Biochemist: How does a nanobody grip a surface crowded with glutamates, yet interrupted by arginines and a few greasy side chains? That is the problem at this site on a bacterial restriction endonuclease.

The target sequence is MPSALEYEQQILTYDWEQLLTLWEAVESRDTPDWDAGKAFEYLVLRAFQLDQADVVYPYGVRVSGAEIEQIDGILYTEGLACLVECKDWSDGVSIEPIAKMRNQLMRRHASTIGIVFSQGGFTVPAIILARYVAPQMILLWNGDEVGYALRQRQMRSSLRAKYRFCIEQGDPLFDIRPREEREVL

The starting nanobody is QVQLVESGGGLVQAGGSLRLSCAASRRTPYIDAMAWFRQAPGKEREFVAKIKWGSGRTTYGDSVKGRFTISRDNAEYLVYLQMDSLKPEDTAVYYCAAKVYVKVGTKYETKIYWGQGTQVTVSS

Computed backbone of the complex, before any changes:
Amino acid sequence: MPSALEYEQQILTYDWEQLLTLWEAVESRDTPDWDAGKAFEYLVLRAFQLDQADVVYPYGVRVSGAEIEQIDGILYTEGLACLVECKDWSDGVSIEPIAKMRNQLMRRHASTIGIVFSQGGFTVPAIILARYVAPQMILLWNGDEVGYALRQRQMRSSLRAKYRFCIEQGDPLFDIRPREEREVL
Amino acid sequence: QVQLVESGGGLVQAGGSLRLSCAASRRTPYIDAMAWFRQAPGKEREFVAKIKWGSGRTTYGDSVKGRFTISRDNAEYLVYLQMDSLKPEDTAVYYCAAKVYVKVGTKYETKIYWGQGTQVTVSS
Repeated sequence: MPSALEYEQQILTYDWEQLLTLWEAVESRDTPDWDAGKAFEYLVLRAFQLDQADVVYPYGVRVSGAEIEQIDGILYTEGLACLVECKDWSDGVSIEPIAKMRNQLMRRHASTIGIVFSQGGFTVPAIILARYVAPQMILLWNGDEVGYALRQRQMRSSLRAKYRFCIEQGDPLFDIRPREEREVL
Repeated sequence: QVQLVESGGGLVQAGGSLRLSCAASRRTPYIDAMAWFRQAPGKEREFVAKIKWGSGRTTYGDSVKGRFTISRDNAEYLVYLQMDSLKPEDTAVYYCAAKVYVKVGTKYETKIYWGQGTQVTVSS
């Protein structure tokens, strides 16, 4: 199975159309060249990079030779510094990944925000917890939104919209999709 | 243009089963989801079931949950609705729908296509 460096080298060759093809494979859970969850992690970061964000691909934080954290990625864009968590689960993300992200943010500069990307969405308790993590901010991004942003090539502007809505309304799960995109479902 | 062709409708006694099929044209480029809706005379169109094309994730209307099963065959551009434990209130015209992404320049637009429907009649 490929190493983290090999995954990074592989995804750096992808353009927008190749990312859409990979996204279809992620949705169908048919990514045999990628360890579990890795395709989604690298896809999200590459999409932001193609949309001119500054990204750091997955890495481990080590102290005295022991890994104390695994970071799924970093985004620097729109005047924001963001920790990334990606969950490629078919079921919605529960409260545990939100609590983990909050703990990671407590070890960082106060202006750092969190983003959780979940292919399968979020449970109601997870959404509620994310709403009440002040002074931290954790933005929530579901799989349908990832697909939409990829198809529009609008990762940065979508992040900006979610950030602004969270500031203005206190809701970290602003759905970036227009109403008609959502309604047949 | 995407064409959707339903088949498998008919007359069945209460408690029976039917399987509906819907074929999407092979030229359908990017299907997001396919779904079944139904409309009984004098009523509004009602959501029955949806399947996300890529993931296979399914969603059901409350009135059919546990009795109906949606499935797909990606390679053949087919979606199915297996209807078990049928009731007279399931009598309706059943419509296949597809939500499709169409490339316009560098971006994609969402289009929704509907089949012409197939009649399902459940006798008491």

Structural biologist: It has to accommodate both charges, across helices and loops. The structures and every shift in binding discussed here are computed, with no measurement to confirm them. Numbering runs sequentially along each chain, without an antibody scheme.

Biochemist: What does Thr106→Asn do in the nanobody's CDR3?

Structural biologist: Predicted binding is essentially unchanged. Either residue rests against the target's Arg153 and hydrogen-bonds to it through the backbone, which probably makes the side chain secondary. The parent sequence, meaning the best so far, stays.

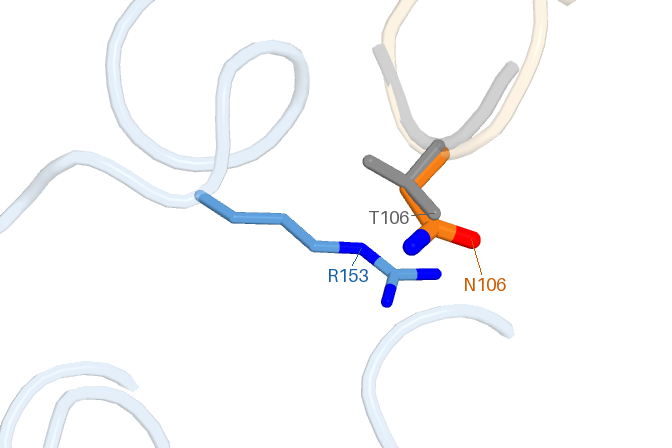
Thr106→Asn beside Arg153, with the old side chain gray, the new one orange and target residues blue. In every panel, a dashed line is a polar contact in that particular model; a bond that most other predictions lack is treated as absent in the text.

Biochemist: And Tyr108→Glu with Thr110→Lys, also in CDR3?

Structural biologist: That candidate is predicted to bind far more weakly, and cannot be placed reliably on the target. In the parent, Tyr108 hydrogen-bonds to the target's Glu17 and lies against Leu20 and Arg151, while Thr110 hydrogen-bonds to Glu181. A carboxylate facing Glu17 may be repelled, but the replacements cannot be judged separately.

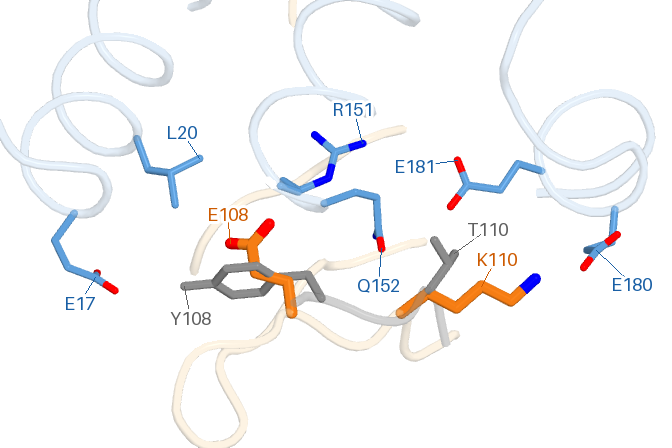
Tyr108→Glu and Thr110→Lys, with target Glu17, Leu20, Arg151 and Glu181.

Biochemist: Suppose Tyr108→Glu comes with Thr106→Tyr instead?

Structural biologist: This too is predicted to impair binding severely, leaving no trustworthy arrangement. Both pairs remove the ring at 108, which casts suspicion on that shared replacement without isolating it.

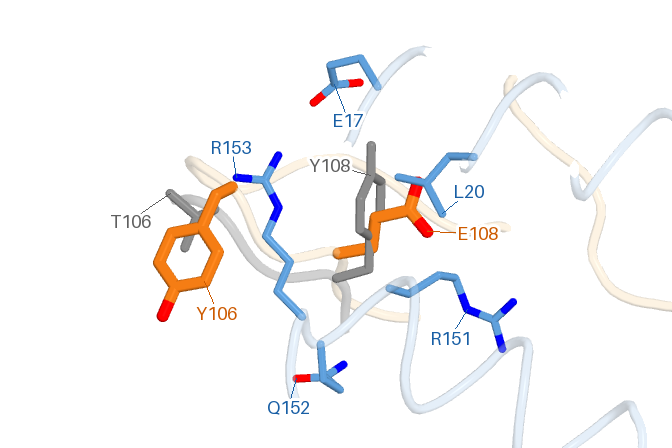
Tyr108→Glu and Thr106→Tyr, with target Glu17, Leu20, Arg151 and Arg153.

Biochemist: What about Ile112→Arg, further along CDR3?

Structural biologist: It is predicted to improve binding greatly. Isoleucine makes no lasting target contact. Arginine hydrogen-bonds to the backbone of the target's Glu180 and Leu185 and leans on Leu185. Its reach, hydrogen-bond donors and positive charge plausibly suit this acidic tail. The nanobody's Gly54 also gains a backbone hydrogen bond to target Ser28. This becomes the parent sequence.

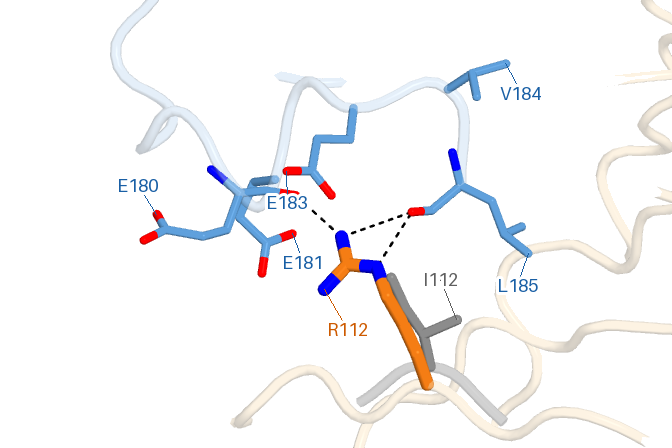
Ile112→Arg, with target Glu180, Glu181, Glu183, Val184 and Leu185.

Biochemist: How do Tyr30→Arg in CDR1 and Ser55→Asn in CDR2 fare?

Structural biologist: The pair is predicted to bind more tightly, and both are carried forward. Tyr30 only grazes the target's Glu24, whereas arginine forms salt bridges with Glu17 and Glu24, hydrogen-bonds to Thr21 and rests on Leu20. Position 55 just brushes target Glu27 either way. Arginine is the likelier contributor, though it is not examined alone. The nanobody's Gly54 hydrogen bond and Lys99 salt bridge are lost.

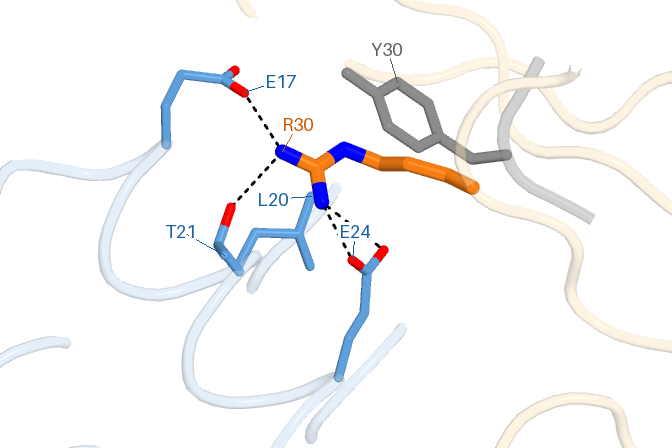
Tyr30→Arg, with target Glu17, Leu20, Thr21 and Glu24.

Biochemist: What comes of Lys99→Arg with Lys107→Val in CDR3?

Structural biologist: Binding is predicted to stay about level, so neither is kept. Arg99 retains lysine's hydrogen bond to the backbone of target Glu181 and adds a salt bridge to that residue. Valine touches target Gln152 as Lys107 does. The nanobody's Lys52 loses its salt bridge to Asp144, perhaps offsetting the gain.

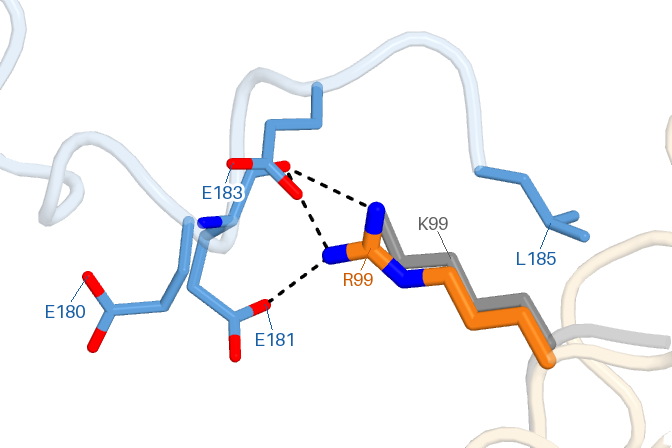
Lys99→Arg, with target Glu180, Glu181, Glu183 and Leu185.

Biochemist: And Ala33→Pro in CDR1 together with Arg112→Tyr?

Structural biologist: Much weaker binding is predicted. Pro33 sits closer against the target's Leu185 than alanine does. Tyr112 keeps the hydrogen bond to Glu180's backbone and touches Val184 and Leu185, but lacks the charge and the bond to Leu185's backbone. The nanobody's Ala35 and Phe47 also lose their contacts with the tail. Losing arginine may be costly, or proline may distort CDR1.

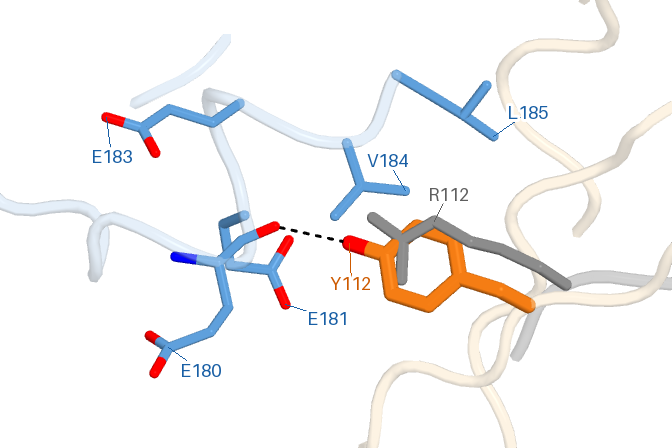
Arg112→Tyr, with target Glu180, Glu183, Val184 and Leu185.

Biochemist: What happens with Arg57→Leu in CDR2?

Structural biologist: Predicted binding hardly moves, and the parent stands. Arginine hydrogen-bonds to the backbone of the target's Ser90, while leucine finds no stable partner. That bond apparently contributes little.

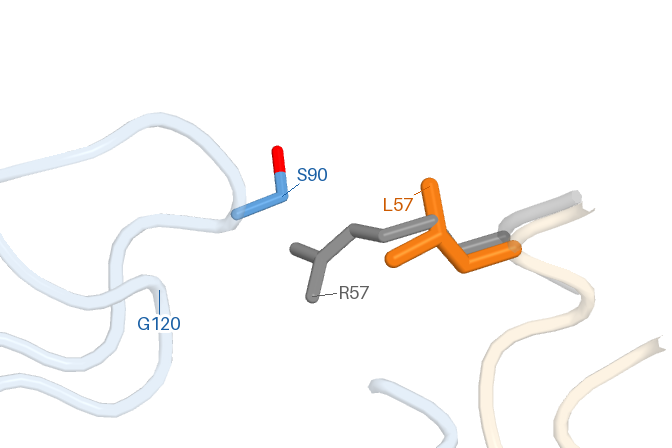
Arg57→Leu, with target Ser90 and Gly120.

Biochemist: How about Lys50→Tyr in CDR2 with Tyr101→Trp in CDR3?

Structural biologist: The candidate is predicted to bind about as well as the parent, and is not adopted. Tyr50 still touches the target's Val184 but loses lysine's hydrogen bond to its backbone. Trp101 gives up a hydrogen bond to target Arg151 while spreading across Tyr148, Arg151 and Glu181. Broader contact may compensate for lost polar bonds.

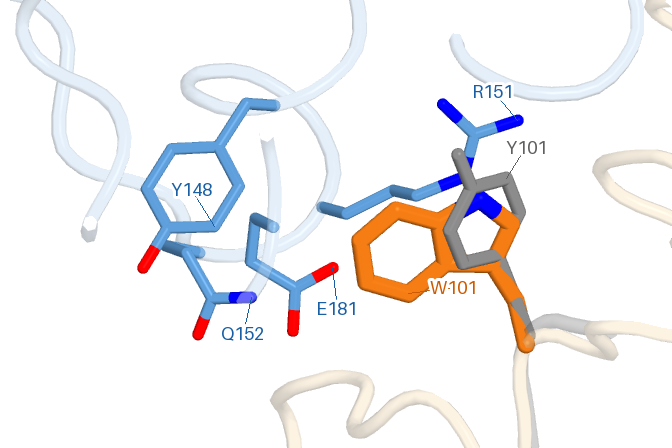
Tyr101→Trp, with target Tyr148, Arg151, Gln152 and Glu181.

Biochemist: What does Tyr108→Arg do by itself?

Structural biologist: It is predicted to impair binding. The hydrogen bond to target Glu17 becomes a salt bridge, and the backbone bonds to Arg151 and Gln152 persist. However, the nanobody's Arg30 loses contact with Leu20, and its Lys103 no longer rests against Glu17. Perhaps a ring fits better here than another positive charge beside the target's Arg151.

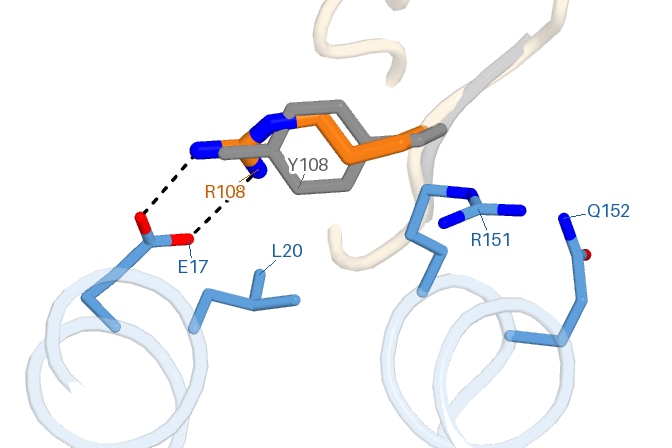
Tyr108→Arg, with target Glu17, Leu20, Arg151 and Gln152.

Biochemist: And Tyr101→Arg combined with Tyr108→Asp?

Structural biologist: These are predicted to impair binding drastically, and no dependable complex emerges. Both tyrosines lie against the target's Arg151 in the parent. The replacements could put like charges together, Arg101 near Arg151 and Asp108 near Glu17, but that is inference.

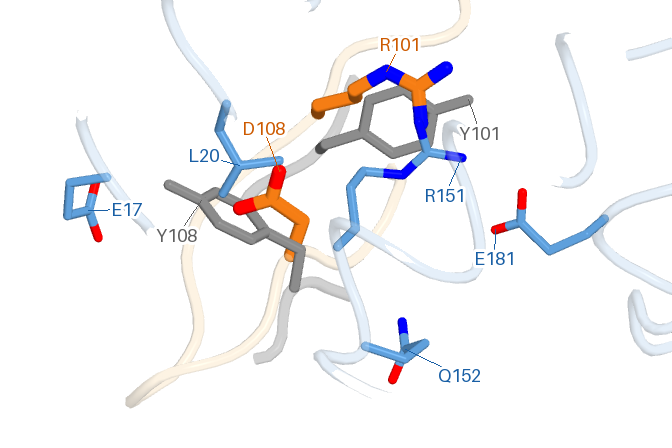
Tyr101→Arg and Tyr108→Asp, with target Glu17, Leu20, Arg151 and Glu181.

Biochemist: What about Gly54→Asn in CDR2 with Thr110→Pro in CDR3?

Structural biologist: Together they are predicted to improve binding, giving a new parent sequence. Glycine only skims the target's Glu27 and Ser28. Asparagine hydrogen-bonds to Glu27 and, through its backbone, to Ser28. Pro110 gives up threonine's hydrogen bond to target Glu181, but the nanobody's Lys99 now forms a salt bridge there and Tyr101 adds a hydrogen bond. Either replacement could be responsible.

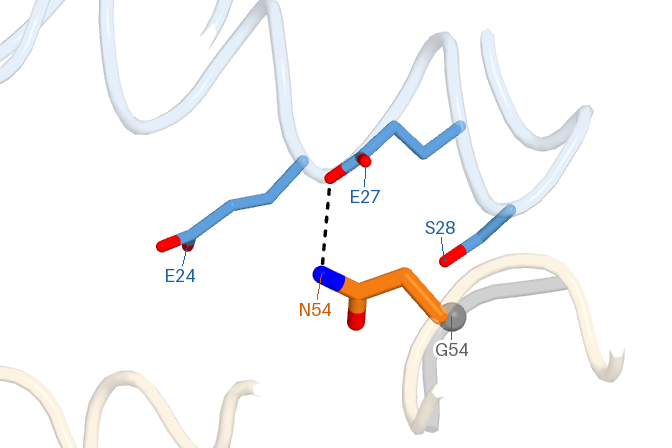
Gly54→Asn, with target Glu24, Glu27 and Ser28.

Biochemist: Then Asn54→Asp, along with Ala98→Thr in CDR3?

Structural biologist: No real change in binding is predicted, so the parent remains. Asp54 keeps the backbone bond to target Ser28 but loses the hydrogen bond to Glu27 and sits near the like charges of Glu24 and Glu27. The nanobody's Asn55 takes over bonding to Glu27, possibly compensating. Position 98 makes only glancing contact with target Leu185 either way.

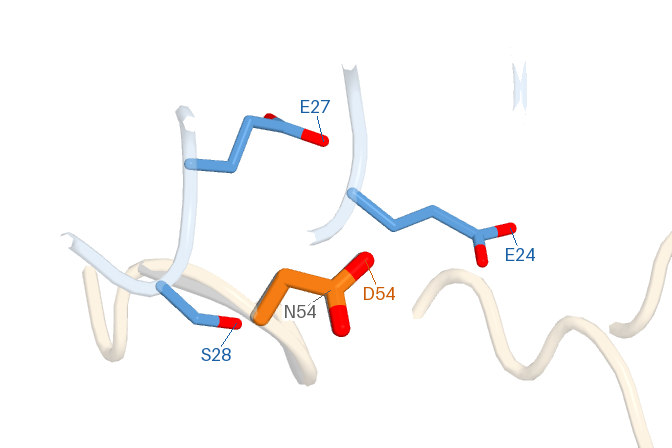
Asn54→Asp, with target Glu24, Glu27 and Ser28.

Biochemist: How does Tyr108→His compare?

Structural biologist: It is predicted to bind comparably, and tyrosine stays. Histidine preserves the hydrogen bond to target Glu17, the contacts with Leu20 and Arg151, and the backbone bonds. A smaller polar ring seems sufficient.

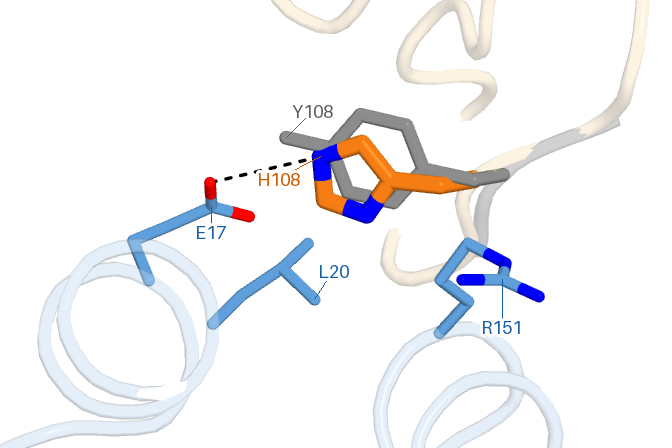
Tyr108→His, with target Glu17, Leu20 and Arg151.

Biochemist: And Tyr108→His with Arg57→Ser?

Structural biologist: Predicted binding again holds steady, and neither is retained. Histidine behaves as before. Arg57 only brushes the target's Gln119 in this parent, so serine's lack of contact probably costs little.

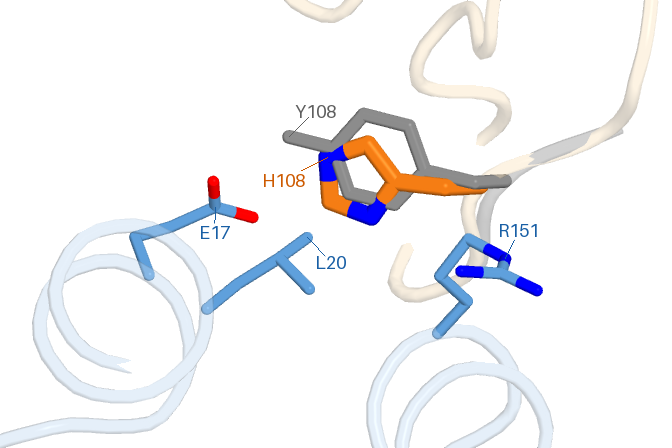
Tyr108→His, with target Glu17, Leu20 and Arg151.

Biochemist: What of Tyr101→Val with Tyr108→Pro?

Structural biologist: That candidate is predicted to bind far more weakly, with no credible placement. It removes Tyr101's hydrogen bonds to target Arg151 and Glu181, along with both aromatic rings. Proline also lacks the backbone NH that position 108 may need for pairing with Arg151. Their separate effects are unknown.

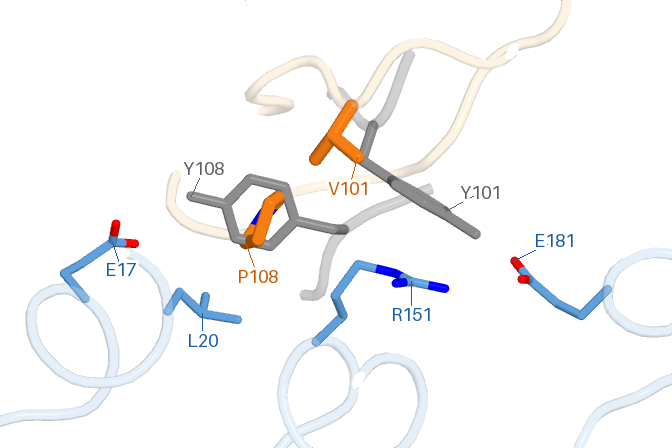
Tyr101→Val and Tyr108→Pro, with target Glu17, Leu20, Arg151 and Glu181.

Biochemist: Which design comes out best overall?

Structural biologist: The one carrying Tyr30→Arg, Gly54→Asn, Ser55→Asn, Thr110→Pro and Ile112→Arg. It is predicted to bind far more tightly than the starting nanobody, with a confidently modelled interface.

Its sequence is QVQLVESGGGLVQAGGSLRLSCAASRRTPRIDAMAWFRQAPGKEREFVAKIKWNNGRTTYGDSVKGRFTISRDNAEYLVYLQMDSLKPEDTAVYYCAAKVYVKVGTKYEPKRYWGQGTQVTVSS

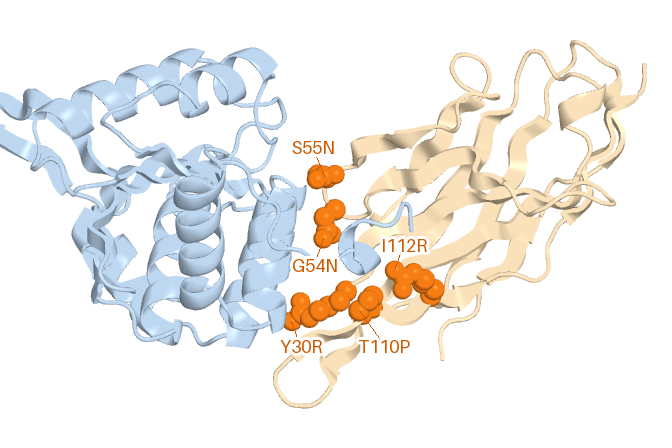
The final complex, with the target pale blue, the nanobody pale orange and side chains that differ from the start as orange spheres.

Biochemist: So what does this target want from a binder?

Structural biologist: The predictions favor long, positive side chains facing its acidic patches. The clearest case is the nanobody's Arg112, which bonds to the tail's backbone and, in the final design, forms a salt bridge with Glu183. Arg30, reaching Glu17 and Glu24, fits the pattern, as do Lys52, Lys99 and Lys103, paired with Asp144, Glu181 and Glu17 respectively.

Around the target's Arg151 they favor aromatic rings: tyrosine or histidine at nanobody position 108, and tyrosine or possibly tryptophan at 101. The nanobody's Ala35, Phe37 and Phe47 give the target's Val184 and Leu185 a nonpolar surface. Asn54 and Pro110 are favored as a pair, while position 57 seems tolerant.

Avoid arginine at 108, despite its salt bridge, and be wary of acids or proline there, or of combining Pro33 with Tyr112. In these predictions, charge appears to help where it reaches acidic partners without displacing the rings beside Arg151.